The target is imidazole glycerol phosphate synthase subunit HisH from Nisaea, and the binder is a small designed protein.

Target sequence: MSAPRVTVLDFGIGNLYSVCRAVEKSGASVELVDKCPRADQVERLLLPGVGAFAKCLDAMRRYGAVDLAREFALTGRPLLGICVGMQALFEIGEEFGEHQGIGLIAGRVKQLQPAAGNNAFKLPHIGWAPLECPRPGRWGSSPLRSVKPGEFAYFVHSYHGLPDDPEAVLATTTYDGTKVTAAVIKENVTGVQFHPERSGPVGLKIMESFVHS

Starting binder, the first parent sequence: MSENLKEFFKILEEIKEIDKEDFEKLFPKKFRELFKVFSKVSNEKEVELFISIMDQLVDLYNDNFL

Every structure, contact and outcome below was computed, and no laboratory measurement stands behind any of them.

The first variant carried L66I, a mutation at the last residue of the binder, in the loop after helix 3. In the parent sequence, L66 rested against the target's S18, R21 and A22, and its backbone hydrogen-bonded to R21. Bottom line on L66I: predicted binding was about unchanged, and the parent sequence stayed as it was. I66 kept all of these contacts, although V58 elsewhere in the binder lost its packing against the target's W128. Leucine and isoleucine are equally greasy and of the same size, which probably explains the near tie.

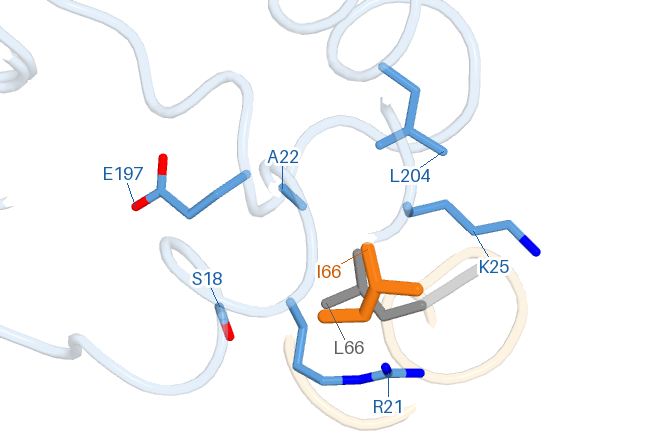
L66I in close-up, with the old side chain in gray, the new one in orange and the target's S18, R21, A22, K25, E197 and L204 in blue. Each close-up shows one of several predicted models, with close polar atoms joined by dashes; the text counts only contacts that most of the models share.

The second variant combined F27Y on helix 2 with Y61T on helix 3. Both original side chains lay against the target's W128. Binding verdict, F27Y/Y61T in the binder: predicted to be worse, so neither mutation was kept. The model no longer placed the binder with confidence, which leaves no new contacts to read. Y61T removed an aromatic ring that had faced W128, a plausible cause, but the pair was never separated and the blame can't be assigned.

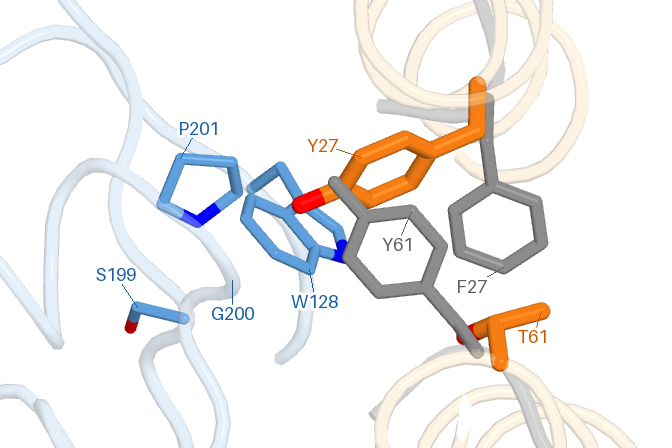
F27Y/Y61T in close-up, with the target's W128, S199, G200 and P201.

Next came F35M on helix 2 together with V58F on helix 3. F35 had packed against the target's I126 and Y175, while V58 had touched W128, Y154 and R198. Under F35M/V58F, the predicted affinity of this binder moved sharply downward, and the parent sequence was retained. Again the computed complex had no reliable arrangement. One mutation took away a ring and the other added one, so either change, or both, may have upset the fit.

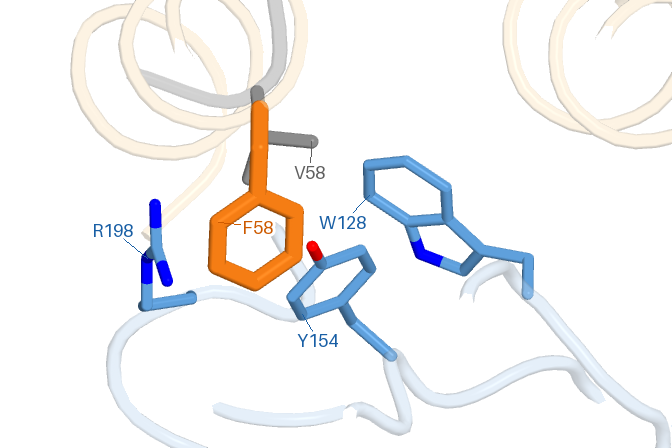
V58F laid onto the earlier design's pose, with the target's W128, Y154 and R198.

Another variant placed two tryptophans on helix 2, E24W and R32W. In the parent sequence, E24 made only marginal contact with the target's P201, and R32 was similarly peripheral to W128 and F152. Bottom line on E24W/R32W: poorer predicted binding, and both mutations were dropped. Neither tryptophan could be positioned with confidence. Both are much bulkier than many side chains and carry no charge, so crowding is a reasonable inference, though the two effects remain tangled together.

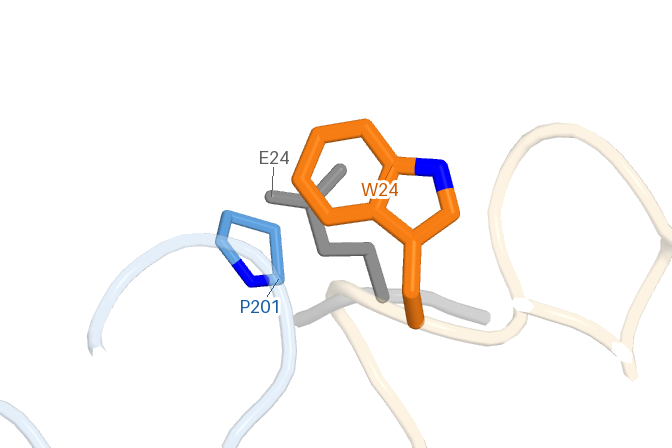
E24W in close-up, with the target's P201.

P28T changed a helix 2 residue that sat against the target's W128. Binding verdict, P28T in the binder: predicted to hold roughly steady, with the parent sequence unchanged. T28 still met W128. The contact seems not to depend on proline in particular, since the smaller, slightly polar threonine preserved it.

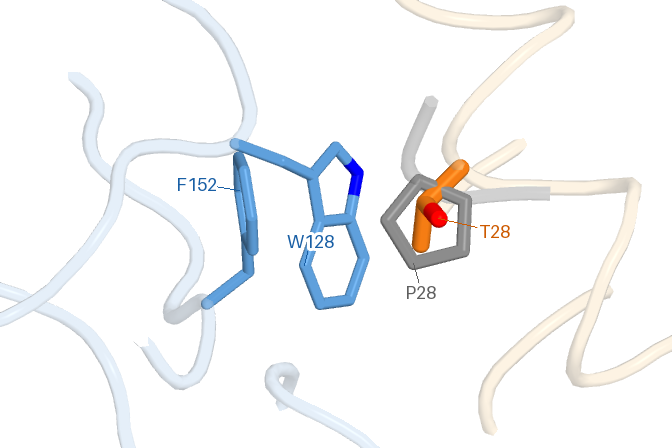
P28T in close-up, with the target's W128 and F152.

L66N returned to the end of the chain, where L66 met the target's S18, R21 and A22 and its backbone hydrogen-bonded to R21. Under L66N, the predicted affinity of this binder moved downward, and the mutation was not kept. N66 had no dependable placement. Asparagine is polar where leucine is greasy, so a loss of hydrophobic packing is the likely reason; L66I had kept that character.

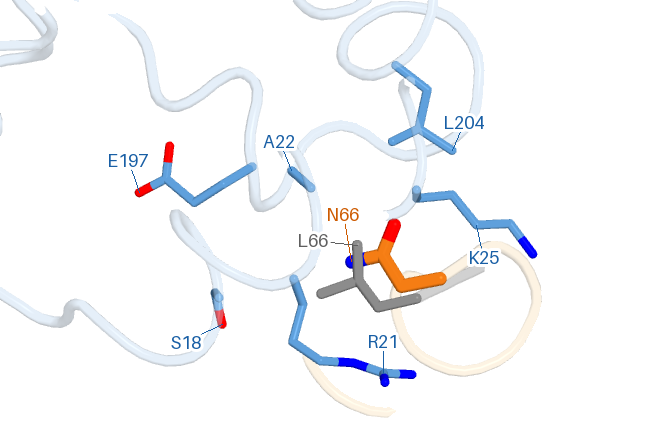
L66N in close-up, with the target's S18, R21, A22, K25, E197 and L204.

V58L made a small change on helix 3, where V58 packed against the target's W128, Y154 and R198. Bottom line on V58L: much poorer predicted binding, and valine stayed in the parent sequence. The model gave no trustworthy pose for the variant. Leucine is hydrophobic like valine and only slightly larger, and the contacts do not explain so large a drop.

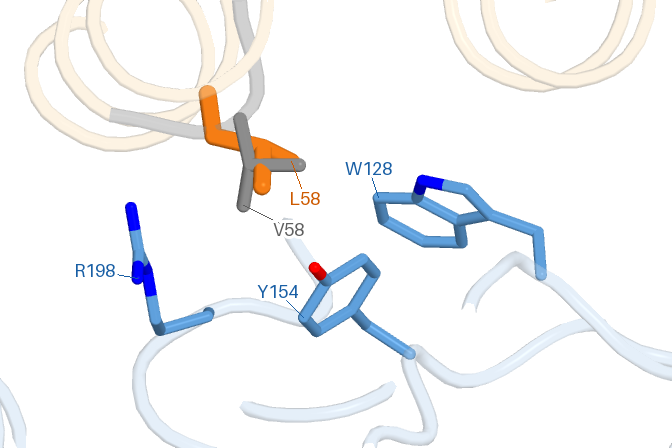
V58L in close-up, with the target's W128, Y154 and R198.

S39W put a large aromatic near the end of helix 2, where S39 had only a fringe contact with the target's K122. Binding verdict, S39W in the binder: predicted to be about level, so the parent sequence did not change. W39 did gain contacts: it packed against the target's K122, L123 and P124, and its backbone hydrogen-bonded to K122. Meanwhile the binder's F38 lost its packing on K122. The gain and the loss may have largely offset each other, a reminder that more contact does not guarantee a better prediction.

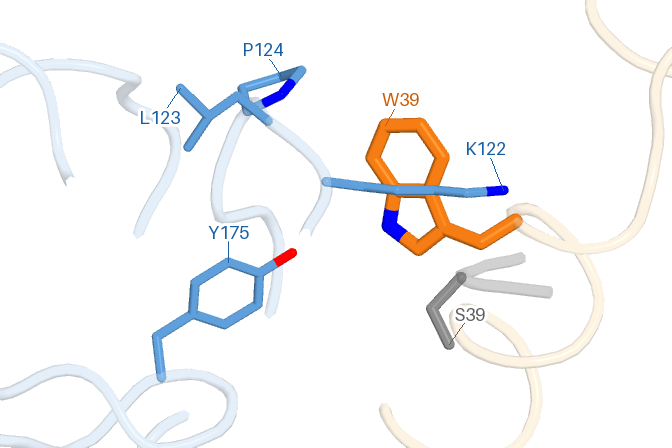
S39W in close-up, with the target's K122, L123, P124 and Y175.

R32N replaced a long, positively charged side chain on helix 2 with a short, neutral, polar one. R32 had been at the margin of the interface, near the target's W128 and F152. Under R32N, the predicted affinity of this binder moved strongly upward, and the variant became the new parent sequence. The N32 side chain hydrogen-bonded to the backbone of W128 and also packed against that residue. Elsewhere, S39 gained a backbone hydrogen bond to K122, while F38 lost its contact there. The likely reason is that a compact polar group made specific use of a spot where arginine had done little.

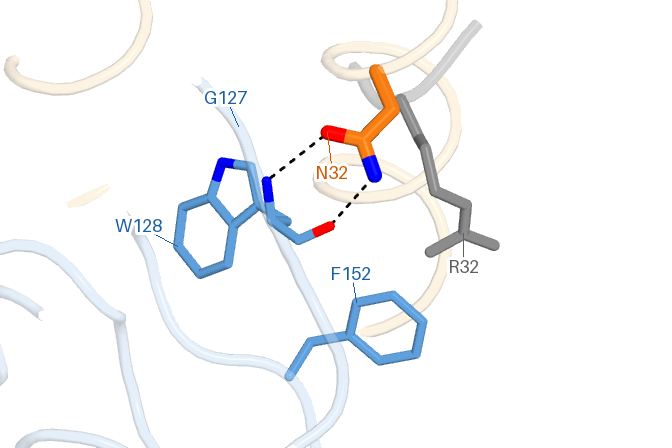
R32N in close-up, with the target's G127, W128 and F152.

With N32 now in place, F35L altered the helix 2 residue that packed against the target's I126 and Y175. Bottom line on F35L: far poorer predicted binding, and F35 was retained. L35 still met I126 and picked up G127, but contact with Y175 was gone. Leucine is hydrophobic but has no aromatic ring, and the loss of that ring is the probable cause.

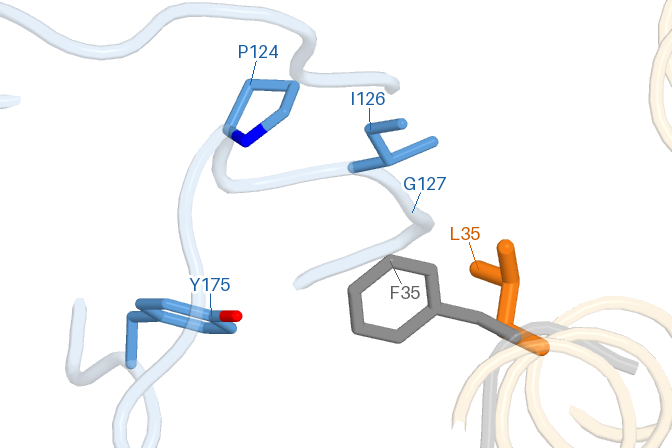
F35L in close-up, with the target's P124, I126, G127 and Y175.

The next variant joined Y61R on helix 3 with L66Q at the chain's end. Y61 had packed against the target's W128 and G200, and L66 against R21, A22 and L204. Binding verdict, Y61R/L66Q in the binder: predicted to be far worse, and neither mutation was carried forward. No confident arrangement of the complex emerged. Both replacements are more polar than the residues they displaced, which probably weakened the packing, but the variant cannot show which one did more harm.

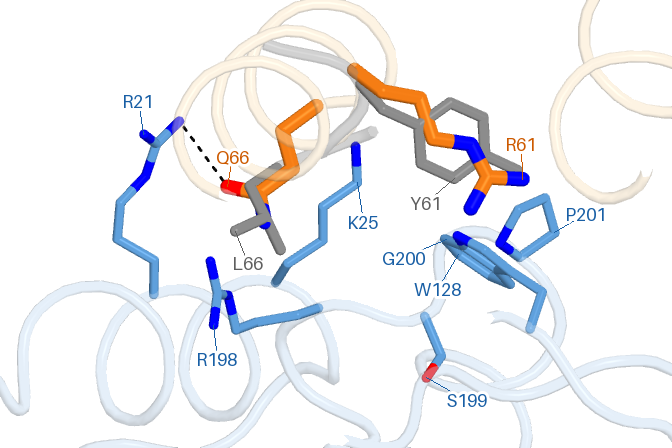
Y61R/L66Q in close-up, with the target's R21, K25, W128, R198, S199, G200 and P201.

F31W exchanged one aromatic for a larger one on helix 2. F31 lay against the target's I126, G127, W128 and Y154. Under F31W, the predicted affinity of this binder moved upward, and W31 joined N32 in the new parent sequence. W31 held the same four target residues. Around it, P28 and K29 gained contact with F152 and Y61 with P201, while F65 lost G200 and L66 lost A22. The wider aromatic surface of tryptophan plausibly suits this largely hydrophobic patch.

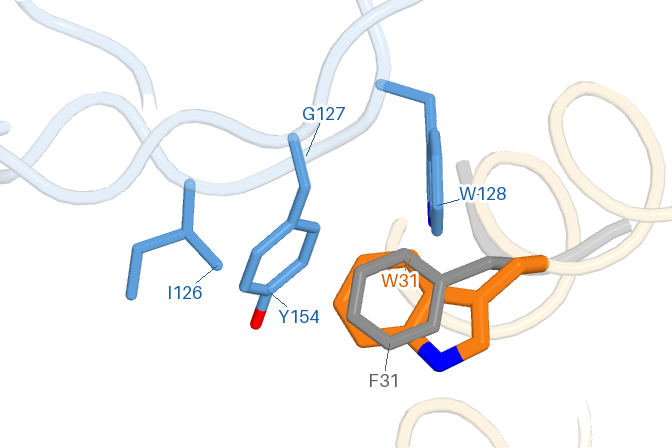
F31W in close-up, with the target's I126, G127, W128 and Y154.

F35Y added a hydroxyl group to the helix 2 phenylalanine, which in this parent sequence packed against the target's I126. Bottom line on F35Y: predicted binding was more or less unaffected, and the parent sequence stayed put. Y35 kept the I126 contact. Tyrosine retains the aromatic ring that F35L had removed, which likely accounts for the difference between the two.

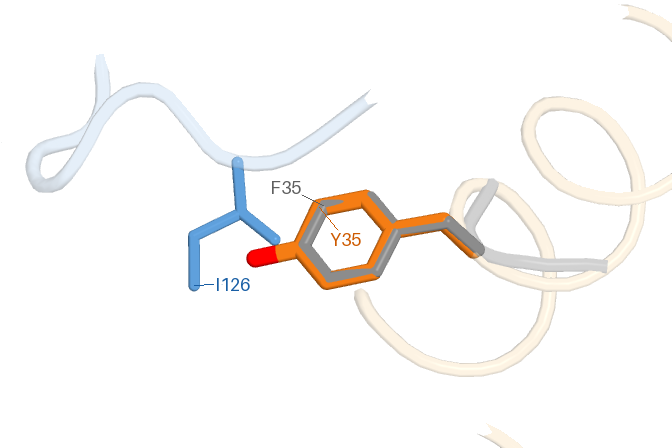
F35Y in close-up, with the target's I126.

E24M swapped a charged residue for a greasy one on helix 2, where E24 packed against the target's P201. Binding verdict, E24M in the binder: predicted to be worse, so glutamate remained. M24 still met P201, and F65 even regained contact with G200. The listed contacts therefore give no reason for the decline.

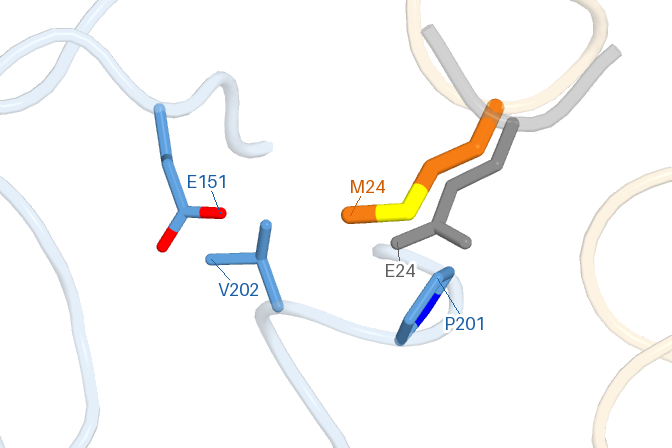
E24M in close-up, with the target's E151, P201 and V202.

N32F went back to the position where N32 hydrogen-bonded through its side chain to the backbone of the target's W128 and packed against it. Under N32F, the predicted affinity of this binder moved steeply downward, and N32 was kept. The complex could not be modelled with confidence. Phenylalanine is larger and cannot form a side-chain hydrogen bond of that kind, so losing that bond is the likeliest explanation.

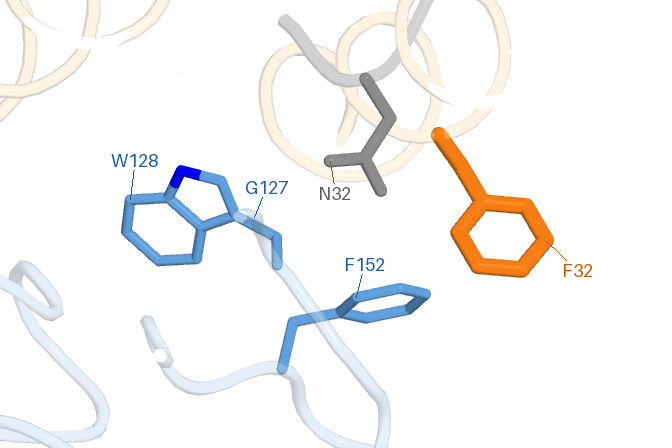
N32F in close-up, with the target's G127, W128 and F152.

The last variant paired V58L with L60M, both on helix 3. V58 packed against the target's Y154 and R198, while L60 had no steady contact with the target. Bottom line on V58L/L60M: improved predicted binding, and both mutations entered the parent sequence. L58 touched W128 as well as Y154 and R198, and F65 regained G200. In exchange, F27 lost its packing on W128 and D55 its salt bridge with R198. M60 still had no steady target contact. The broader reach of L58 may have helped, yet V58L alone had fared badly in the original parent sequence. L60M, N32 or W31 may have made the difference, and no variant separates them.

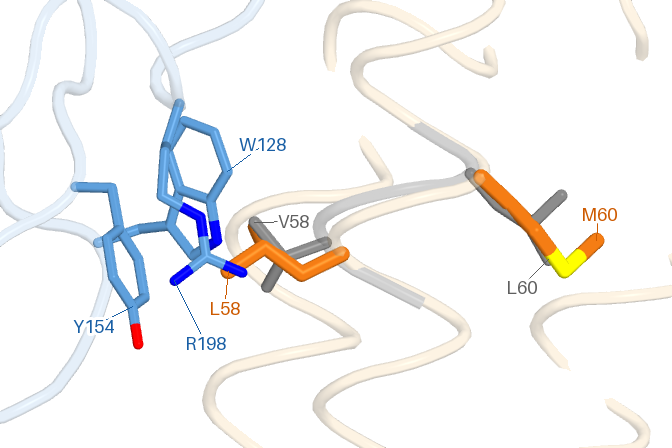
V58L/L60M in close-up, with the target's W128, Y154 and R198.

That variant was the overall best, predicted to bind far better than the starting design. It carries F31W, R32N, V58L and L60M.

Final binder: MSENLKEFFKILEEIKEIDKEDFEKLFPKKWNELFKVFSKVSNEKEVELFISIMDQLLDMYNDNFL

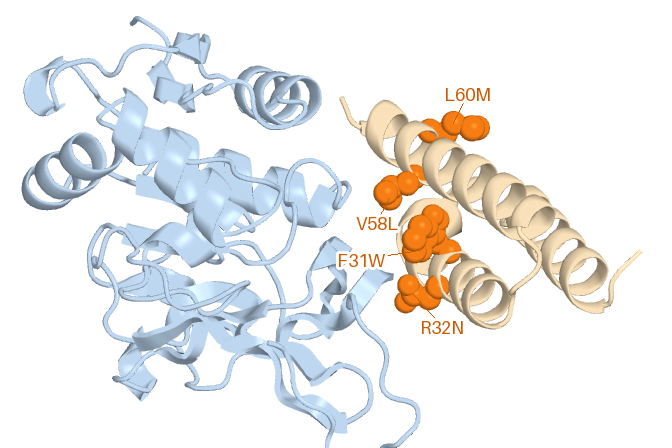
The whole final complex, with the target in pale blue, the binder in pale orange and the side chains that differ from the start as orange spheres.

Taken together, the predictions favor a binder that builds around the target's W128 and its neighbors I126, G127 and Y154. Position 31 calls for a broad aromatic, with tryptophan ahead of phenylalanine. Position 32 favors a small polar side chain that can hydrogen-bond to the backbone of W128; phenylalanine failed there, and tryptophan did poorly in a paired variant. Position 35 seems to need an aromatic ring against I126: phenylalanine and tyrosine were about equal, and leucine was far worse.

On helix 3, position 58 can hold valine or leucine against Y154 and R198, but leucine's value depended on the surrounding sequence. Y61 is best left as tyrosine beside W128, G200 and P201, though its replacements were only seen in pairs. At position 66, near the target's R21, K25 and L204, an aliphatic side chain is favored: isoleucine matched leucine, while asparagine was worse, as was glutamine in a paired variant. D59, with its salt bridge to R198, and N62, with side-chain hydrogen bonds to the backbone of R198, S199 and G200, were never varied, so keeping them is the cautious choice.

Positions 28 and 39 looked tolerant. Glutamate is the safer choice at 24, for reasons the contacts do not reveal. Above all, the predictions advise against bulky aromatics at 32, the loss of the ring at 35, and polar replacements at 66.